# Shaping a minibinder against a serine hydrolase family protein

We started from a helical minibinder of 83 residues that lay against a serine hydrolase family protein, making contact mainly through helices 1 and 4.

Target: MVKTLIVPGLFGSGEGHWQRHWLVDHPEATLVEQGDWSRPALAAWRSALEAEIARHRAVDIVAHSLGCLLIAGLGGRPIADRVQGVLLVAPCDLEETERLHPGVIDFGAMPRRRLSFPSLVVGSLNDPYMRFDRLRALCERWGSRLIDLGHAGHINIASGFGRWPGGYDLLRVLHGMAKGATPAMPVRQSERSAPTSRQRPFP

Starting binder: MSKKELAKQVGVFMHKMENGEDFMKGEEFKERKKEIKKIASEVLTEEEKKEFLELFEAMIDAYVNGEAEKGFEIYRKILDLLE

Backbone model:
């Protein structure tokens, strides 16, 4: 059974967050622990992530927000050979995040290198941490497929994403992707899965 | 002593309301709310403090009532005030 690493963002994922439900619902899932969730520093967070990946022959990774940038920064590193695929949910823009949380993040520059593993990015049209046009451009650079969830906020508890079964279906979509030669499409996937519920998409 | 420090503390507070359903019911919420009001009294003029507290309480009320978009827009107004 391939391990699924859960990688939270800034301040970790609080009780009731879809990532916490993932850890309960799926015995193959494990949390990547960080020493300080409130003072994200790239070097420390990367060290913890790589140590966890190294414990497994192969992993899938499910990340949120700042955690997505941590994963995207693995491009070109030898440890990335153990990554089978990644689900990157609501990546944040470091410039916008610094604007919203001055002096909190020490994460350097946005990772822009093409990813060496299959990647599925989940975006939201009204994410205050990432403009959608910038996310689309980033996915083109990463070579990621982009899923548009519509008006889903930051895809967190406040935007209605506590328990999120749709995420489990997206991991299956990721597994169905060939090792991708095709970058993420710049088009919207326009309500394929849940036109009837924006707050809690149903697969 | 700075408005920047106050903005940082409000941002952490807002983010925890966005990402921690039990945060608003716990002791950390009460402690952080109290500390933020204390910092505001130390770094803001009396006039600024009145406006800040009005926005801060409105932001909290919005999140408590499940109106996260409204809460976040008020947070942006707080950041503008503290610039």
């Amino acid at each position: 059974m391939v391990k699924t690493l859960i990688v939270p963002g800034l301040f970790g994922s609080g009780e009731g967050h879809w990532q916490r439900h993932w850890l309960v619902d799926h015995p193959e899932a494990t949390l990547v622990e960080q020493g300080d969730w409130s003072r994200p520093a790239l070097a420390a967070w990367r060290s913890a992530l790589e140590a966890e990946i190294a414990r497994h022959r192969a992993v899938d990774i499910v990340a949120h927000s700042l955690g997505c940038l941590l994963i995207a920064g693995l491009g070109g590193r030898p440890i990335a050979d153990r990554v089978q695929g990644v689900l990157l949910v609501a990546p944040c823009d470091l410039e916008e995040t610094e604007r919203l949380h001055p002096g909190v993040i020490d994460f350097g520059a946005m990772p822009r290198r093409r990813l060496s593993f299959p990647s599925l990015v989940v975006g939201s049209l009204n994410d205050p941490y990432m403009r959608f046009d910038r996310l689309r451009a980033l996915c083109e650079r990463w070579g990621s497929r982009l899923i548009d969830l519509g008006h889903a906020g930051h895809i967190n508890i406040a935007s209605g994403f506590g328990r999120w079964p749709g995420g489990y279906d997206l991991l299956r979509v990721l597994h169905g992707m060939a090792k991708g030669a095709t970058p993420a499409m710049p088009v919207r996937q326009s309500e394929r899965s849940a036109p009837t519920s924006r707050q809690r998409p149903f697969p | 002593m700075s408005k920047k420090e106050l903005a940082k503390q409000v941002g952490v507070f807002m983010h925890k309301m966005e990402n921690g359903e039990d945060f608003m019911k716990g002791e950390e919420f009460k402690e952080r709310k109290k500390e933020i009001k204390k910092i505001a009294s130390e770094v803001l003029t009396e006039e600024e403090k009145k406006e800040f507290l009005e926005l801060f309480e409105a932001m909290i009320d919005a999140y408590v009532n499940g109106e996260a978009e409204k809460g976040f827009e008020i947070y942006r107004k707080i950041l503008d005030l503290l610039e």

On helix 1, K8 rested against the target's V104, while V12 and H15 met its F11. Binder E18 hydrogen-bonded to target N156 and, backbone to backbone, to A158. On helix 4, A68 touched target A158, E69 hydrogen-bonded to N126, and F72 nestled against L100, P128 and Y129. The binder's Y75 and L79 also engaged L100.

All structures and outcomes here were computed, not measured, and each effect came from comparing predicted interfaces. Every design was made from the best one so far, which we'll call the reference.

## Around the target's A158 and E15

The A68E variant was expected to bind far more weakly than the reference. Alanine had simply rested on target A158, whereas glutamate also reached S159 and hydrogen-bonded to its backbone. The extra contacts don't explain the loss, though partly burying a charge may have been costly.

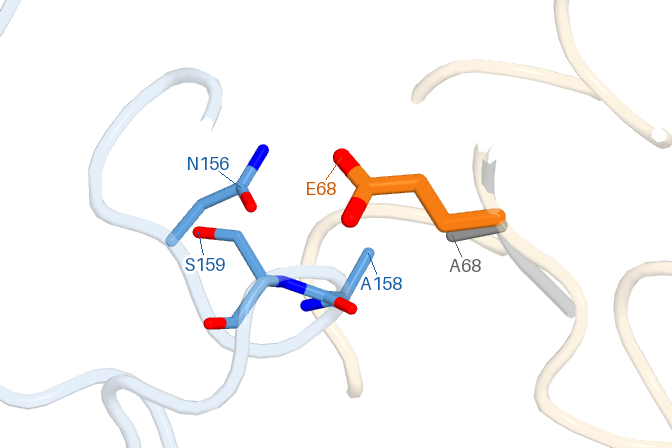
A68E near target N156, A158 and S159, with the old side chain gray, the new one orange and target residues blue. Each close-up shows one of several predicted models, with close polar atoms joined by dashes; the description keeps to bonds found in a majority of the models.

With E21V, predicted affinity rose above the reference. This loop glutamate had made no lasting contact, and valine only grazed target E15 and G16. Nearby, binder N19 gained a hydrogen bond to the target's I157 backbone. Removing a negative charge near E15 plausibly helped, and E21V became the reference.

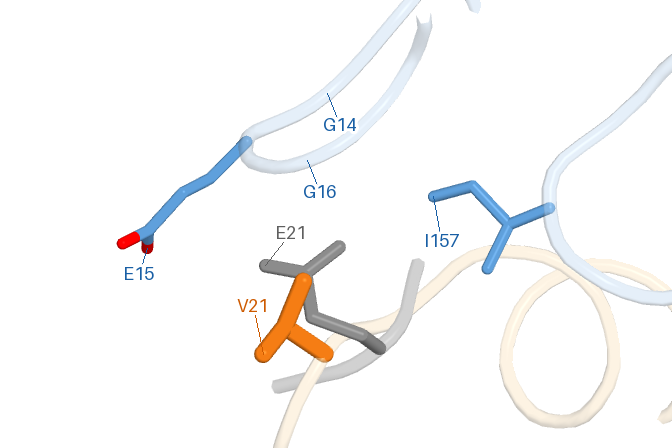
E21V with target G14, E15, G16 and I157.

## Helix 4 and the target's L100

Modelled binding with K4M/L79Y worsened sharply. K4, on helix 1, had leaned on target P102, and L79 on L100. The variant could not be placed reliably on the target, so we couldn't read its contacts or separate the two mutations.

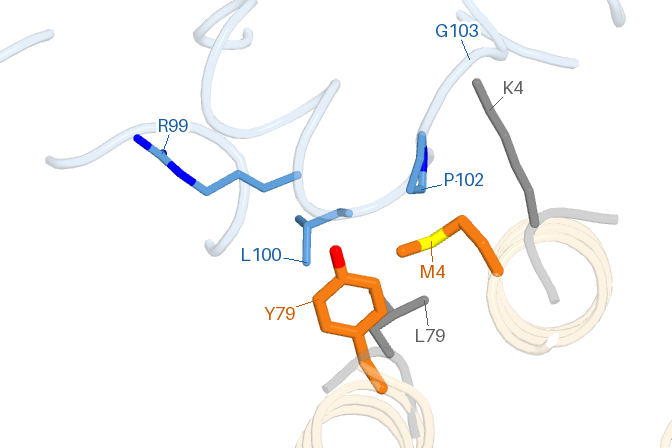
L79Y and K4M with target R99, L100, P102 and G103.

Following R76I, the complex showed impaired binding in the prediction. Arginine had formed a salt bridge with target E96 and lain along L100. Isoleucine only brushed L100, and binder F72 lost touch with target Y129. A short, branched side chain probably lacked the reach this position needed.

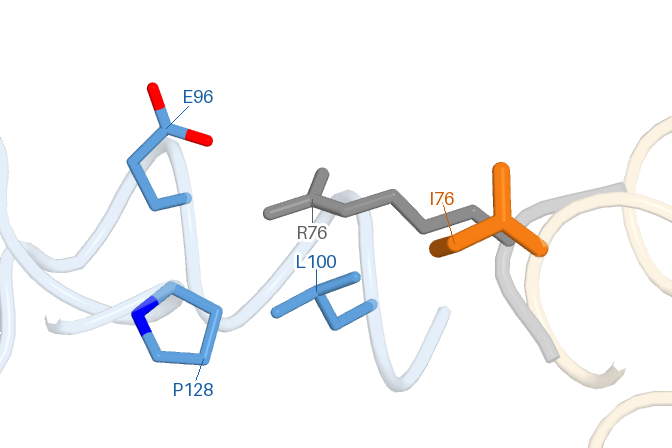
R76I beside target E96, L100 and P128.

The F72Y variant was predicted to bind much more weakly than the reference. Tyrosine kept target P128 and Y129 but lost L100. On helix 1, H15 gained a hydrogen bond to the target's L10 backbone, while N19 lost its bond to I157. The added hydroxyl presumably fitted poorly in this largely nonpolar patch.

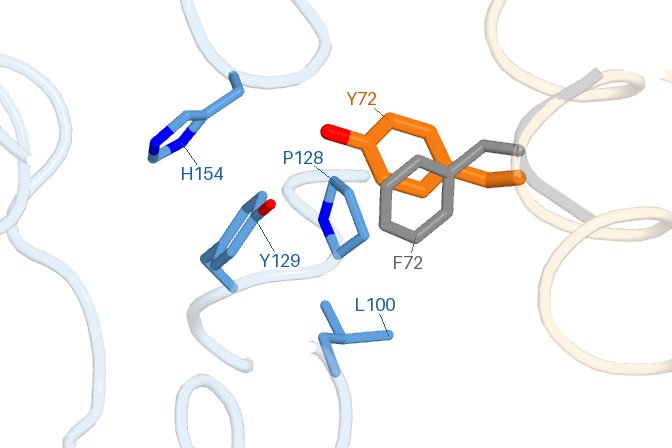
F72Y among target L100, P128, Y129 and H154.

## Helix 1 and the target loops

The computed affinity of H15Y sank below the reference. Tyrosine kept histidine's contact with target F11 and added a hydrogen bond to the L10 backbone. Binder V21 now met target I157, but N19 lost its bond there. The larger ring may have nudged the end of the helix out of position.

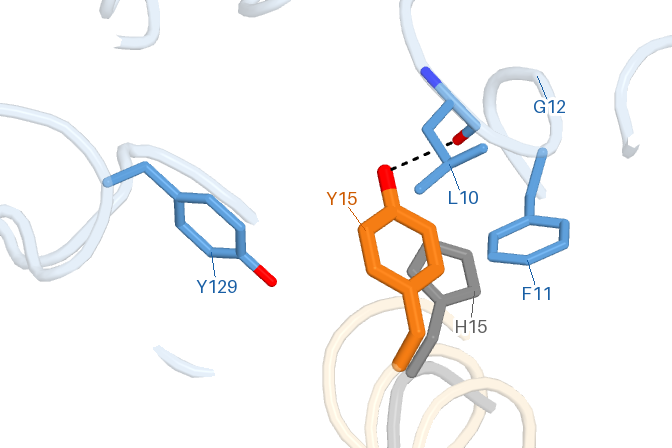
H15Y with target L10, F11, G12 and Y129.

Predicted binding with E18L worsened greatly. Leucine preserved both the packing and the backbone hydrogen bond with target A158, but its side chain could not bond to N156. Binder N19 also let go of the I157 backbone. This spot seemed to need a polar side chain.

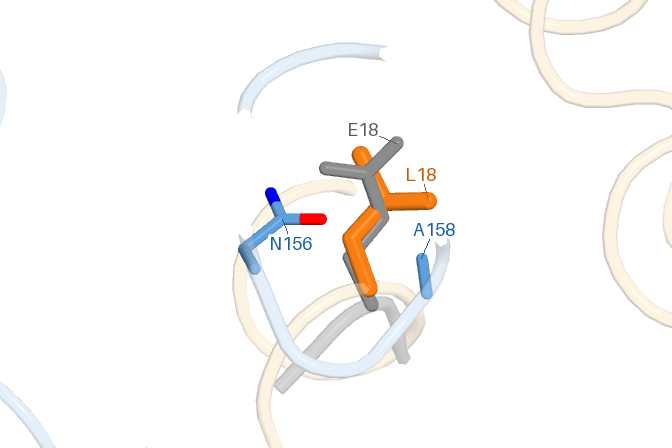
E18L beside target N156 and A158.

## The edge of the L100 patch

Following L79W, the modelled complex showed severely impaired binding. Leucine had sat against target L100, but with tryptophan no dependable binding arrangement emerged. A bulky ring perhaps did not fit, which could also account for the earlier result with K4M/L79Y.

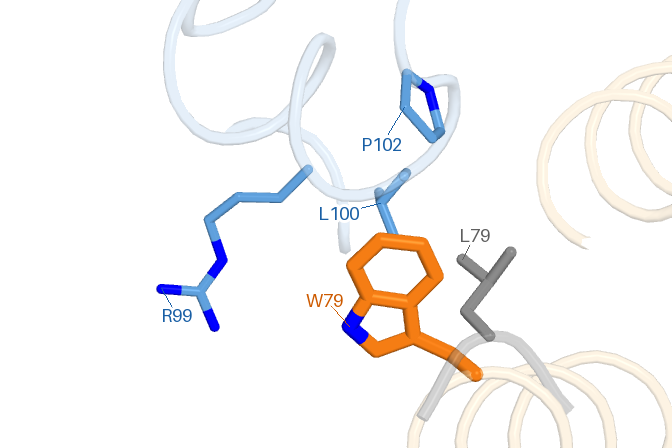
L79W near target R99, L100 and P102.

## The target's F11 and the flanks of the site

The V12Y variant was expected to bind more strongly than the reference. Like valine, tyrosine lay against target F11, and its broad ring probably covered that aromatic surface better. The gain came even though binder E18 lost its hydrogen bond to target N156, so that particular bond was apparently dispensable. We carried V12Y forward alongside E21V.

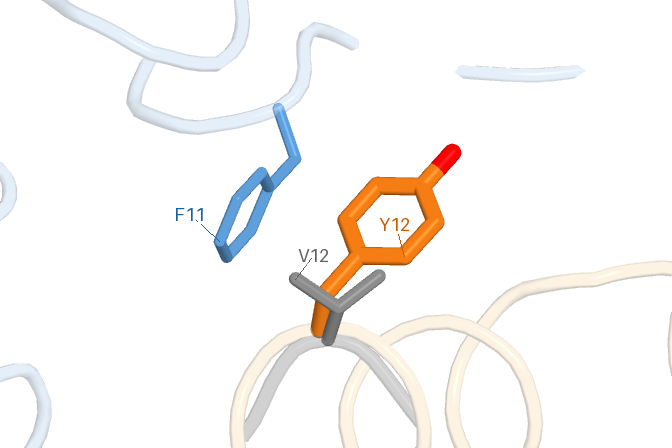
V12Y beside target F11.

For V64D/R76Q, predicted affinity stayed about level with the reference. Position 64, on helix 3, stayed clear of the target with either residue. R76 had only skimmed target L100 and P128 in this reference, and glutamine settled against L100, suggesting that a long, flexible neutral residue could serve. N19 gained a hydrogen bond to the target's A158 backbone, while E18 lost its own, E69 lost N126 and F72 lost Y129. Neither mutation was kept.

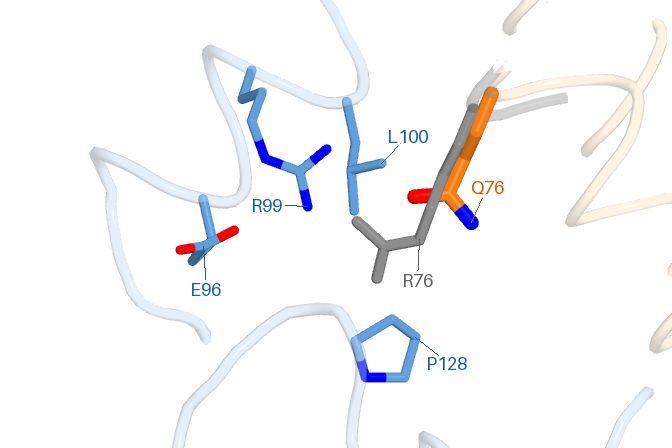
R76Q with target E96, R99, L100 and P128.

Computed binding with N19F/L79E worsened dramatically. Binder N19 had nestled against target N156 and I157, bonding to the latter's backbone, and L79 had covered L100. No trustworthy pose emerged. Phenylalanine removed a hydrogen-bonding group and glutamate put a charge by a greasy surface, so either could have been responsible.

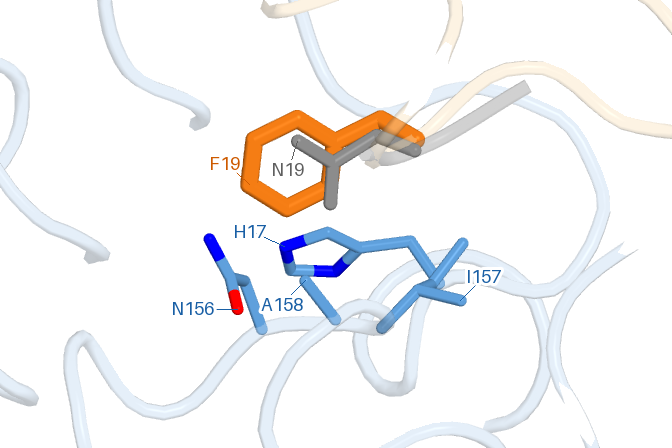
N19F laid onto the earlier design's pose, with target H17, N156, I157 and A158.

Following A68I, the complex showed essentially unchanged binding in the prediction. Both residues just grazed target A158, and the surrounding contacts shifted as they had with V64D/R76Q. Since isoleucine was tolerated, glutamate's problem here was more likely charge than size. We kept alanine.

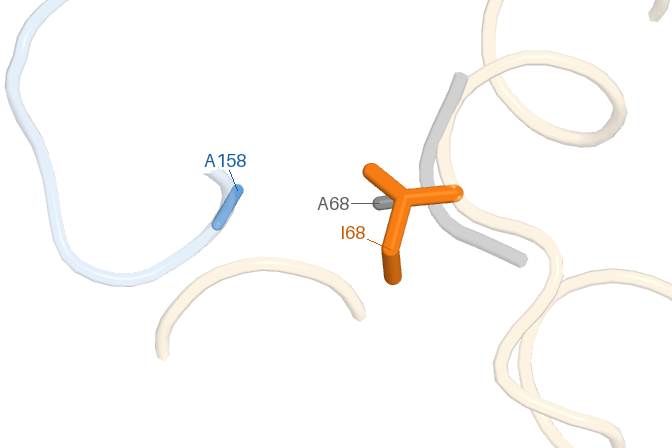
A68I next to target A158.

The H15D/V21P variant was predicted to bind on par with the reference. Aspartate still met target F11, and proline lightly touched E15 and I157. Binder E18 regained its bond to N156, while N19 lost packing against I157 and E69 lost its bond to N126. Position 15 seemed to accept a smaller residue, at least in this pairing. The reference stood.

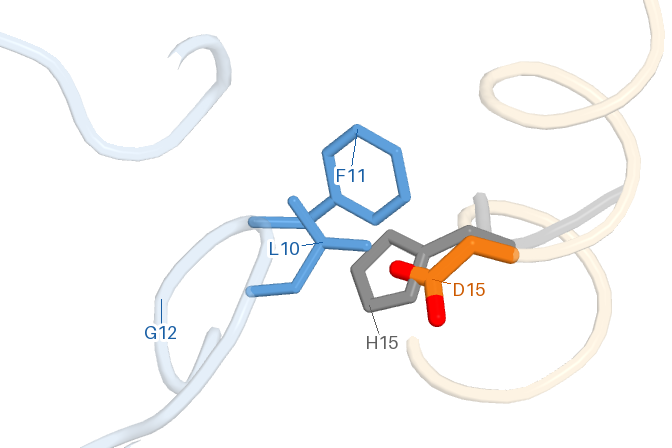
H15D with target L10, F11 and G12.

## Contacts with the target's backbone and F11

The modelled affinity of Y75K fell far below the reference. Tyrosine had hydrogen-bonded to the backbone of target L100, whereas lysine merely lay against that residue. Binder N19 also lost its hold on I157. A rigid ring probably positioned the hydrogen bond in a way that flexible, charged lysine could not.

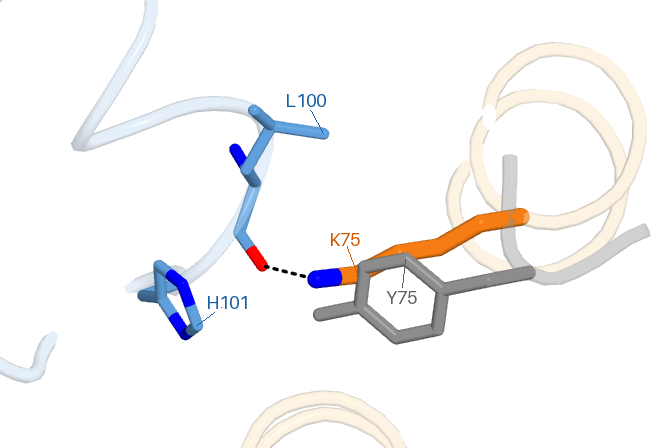
Y75K beside target L100 and H101.

Predicted binding with Y12T worsened. Threonine still touched target F11, but binder K8 lost V104 and N19 lost packing against I157. E18's restored bond to N156 and A68's closer contact with A158 did not compensate. Threonine is close to valine in size, so this supported the case for a broad ring at position 12.

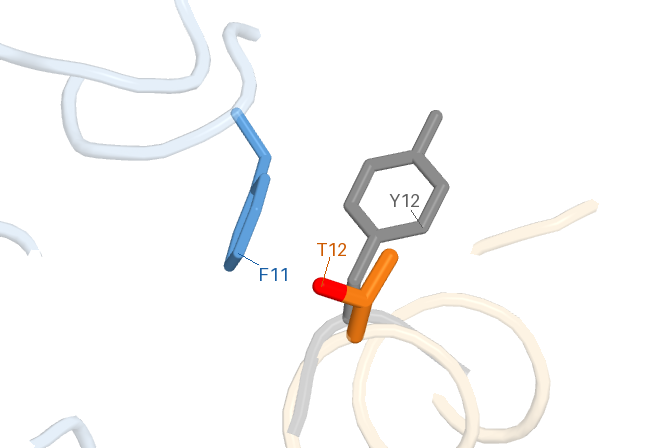
Y12T beside target F11.

Following N19R, the computed complex showed heavily impaired binding. Arginine abandoned target N156 and I157 for G14, and the binder shifted on the target. E18 lost its backbone bond to A158, E69 its bond to N126, and F72 its contact with Y129. Asparagine's compact amide seemed to suit this loop in a way a longer side chain did not.

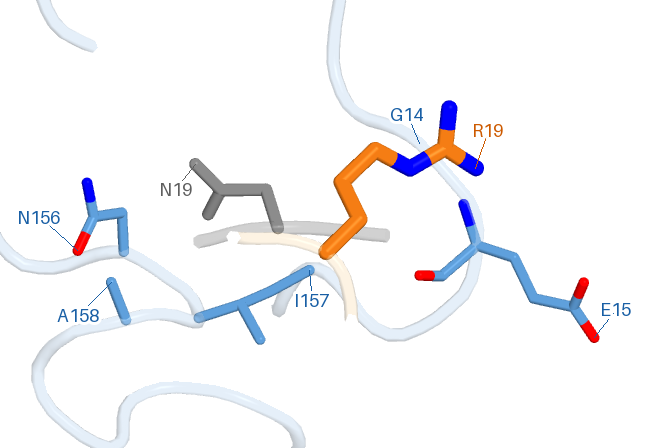
N19R with target G14, E15, N156, I157 and A158.

## Helix 1 and the target's P102 loop

The K4L/S41A variant was expected to bind more strongly than the reference. Lysine had only brushed target P102 in this reference, whereas leucine sat firmly against its nonpolar ring. Position 41, on helix 2, had no lasting target contact either way, though alanine may have steadied the helix. Binder R76 settled onto L100, and N19 lost packing against I157. We couldn't divide the credit, and both mutations entered the reference.

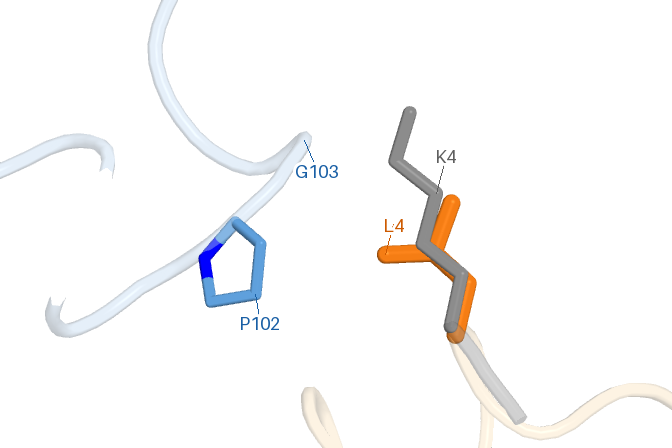
K4L beside target P102 and G103.

With K8M/N19L, predicted affinity dropped below the reference. Binder K8 had sat near the like-charged target R39, but it also touched G103 and V104 and hydrogen-bonded to the G103 backbone. Methionine relieved the repulsion and lay against R39 and V104, without that bond. Leucine at 19 left N156 and I157 for G14, as arginine had. E18's backbone bond to A158, F72's contact with Y129 and R76's salt bridge to E96 also disappeared. Either mutation could have caused the decline.

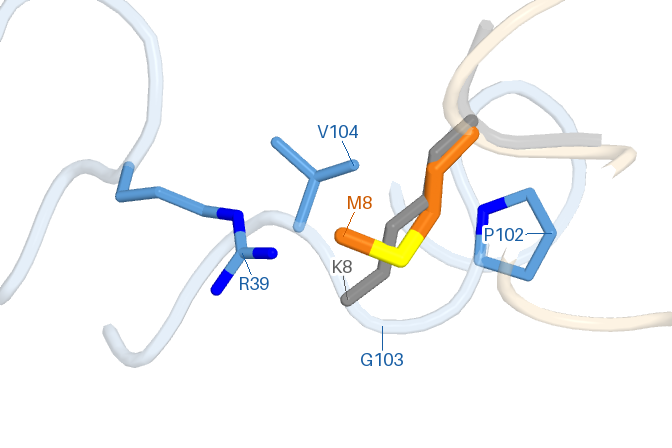
K8M with target R39, P102, G103 and V104.

## What this target wants from a binder

The best design overall carried K4L/V12Y/E21V/S41A. It was predicted to bind far better than the starting design, and its interface was modelled with confidence.

Final binder: MSKLELAKQVGYFMHKMENGVDFMKGEEFKERKKEIKKIAAEVLTEEEKKEFLELFEAMIDAYVNGEAEKGFEIYRKILDLLE

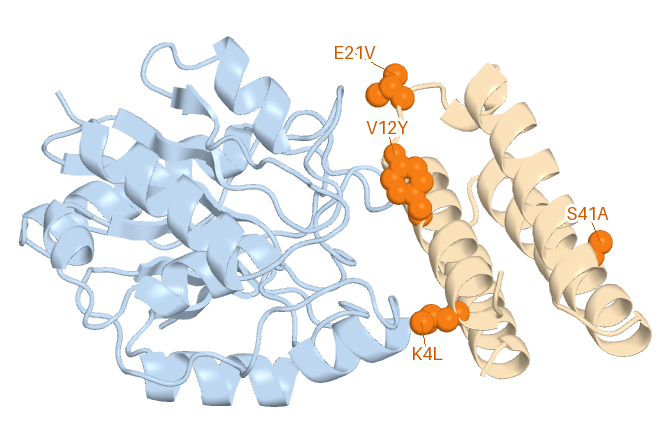
The whole final complex, with the target pale blue, the binder pale orange and side chains that differ from the start as orange spheres.

On helix 1, the predictions favored a broad aromatic ring at position 12, against target F11. They also favored leucine at 4, against P102, although it arrived together with S41A. Polar E18 and compact N19 suited the target's N156–A158 loop, and valine outperformed glutamate at 21, near target E15. K8 bonded to the target's G103 backbone but was never changed alone.

On helix 4, they favored phenylalanine at 72 for the target's L100/P128/Y129 patch, tyrosine at 75 for the L100 backbone, and a medium-sized nonpolar residue such as leucine at 79. Position 76 seemed to want a long, flexible side chain, with arginine able to reach target E96.

The predictions argued against glutamate at 68, tyrosine at 15 or 72, leucine at 18, lysine at 75, isoleucine at 76, and larger side chains at 19 or 79. A new hydrogen bond was not enough by itself: the modelled gains came from changes around the existing polar and aromatic anchors that left those residues in place.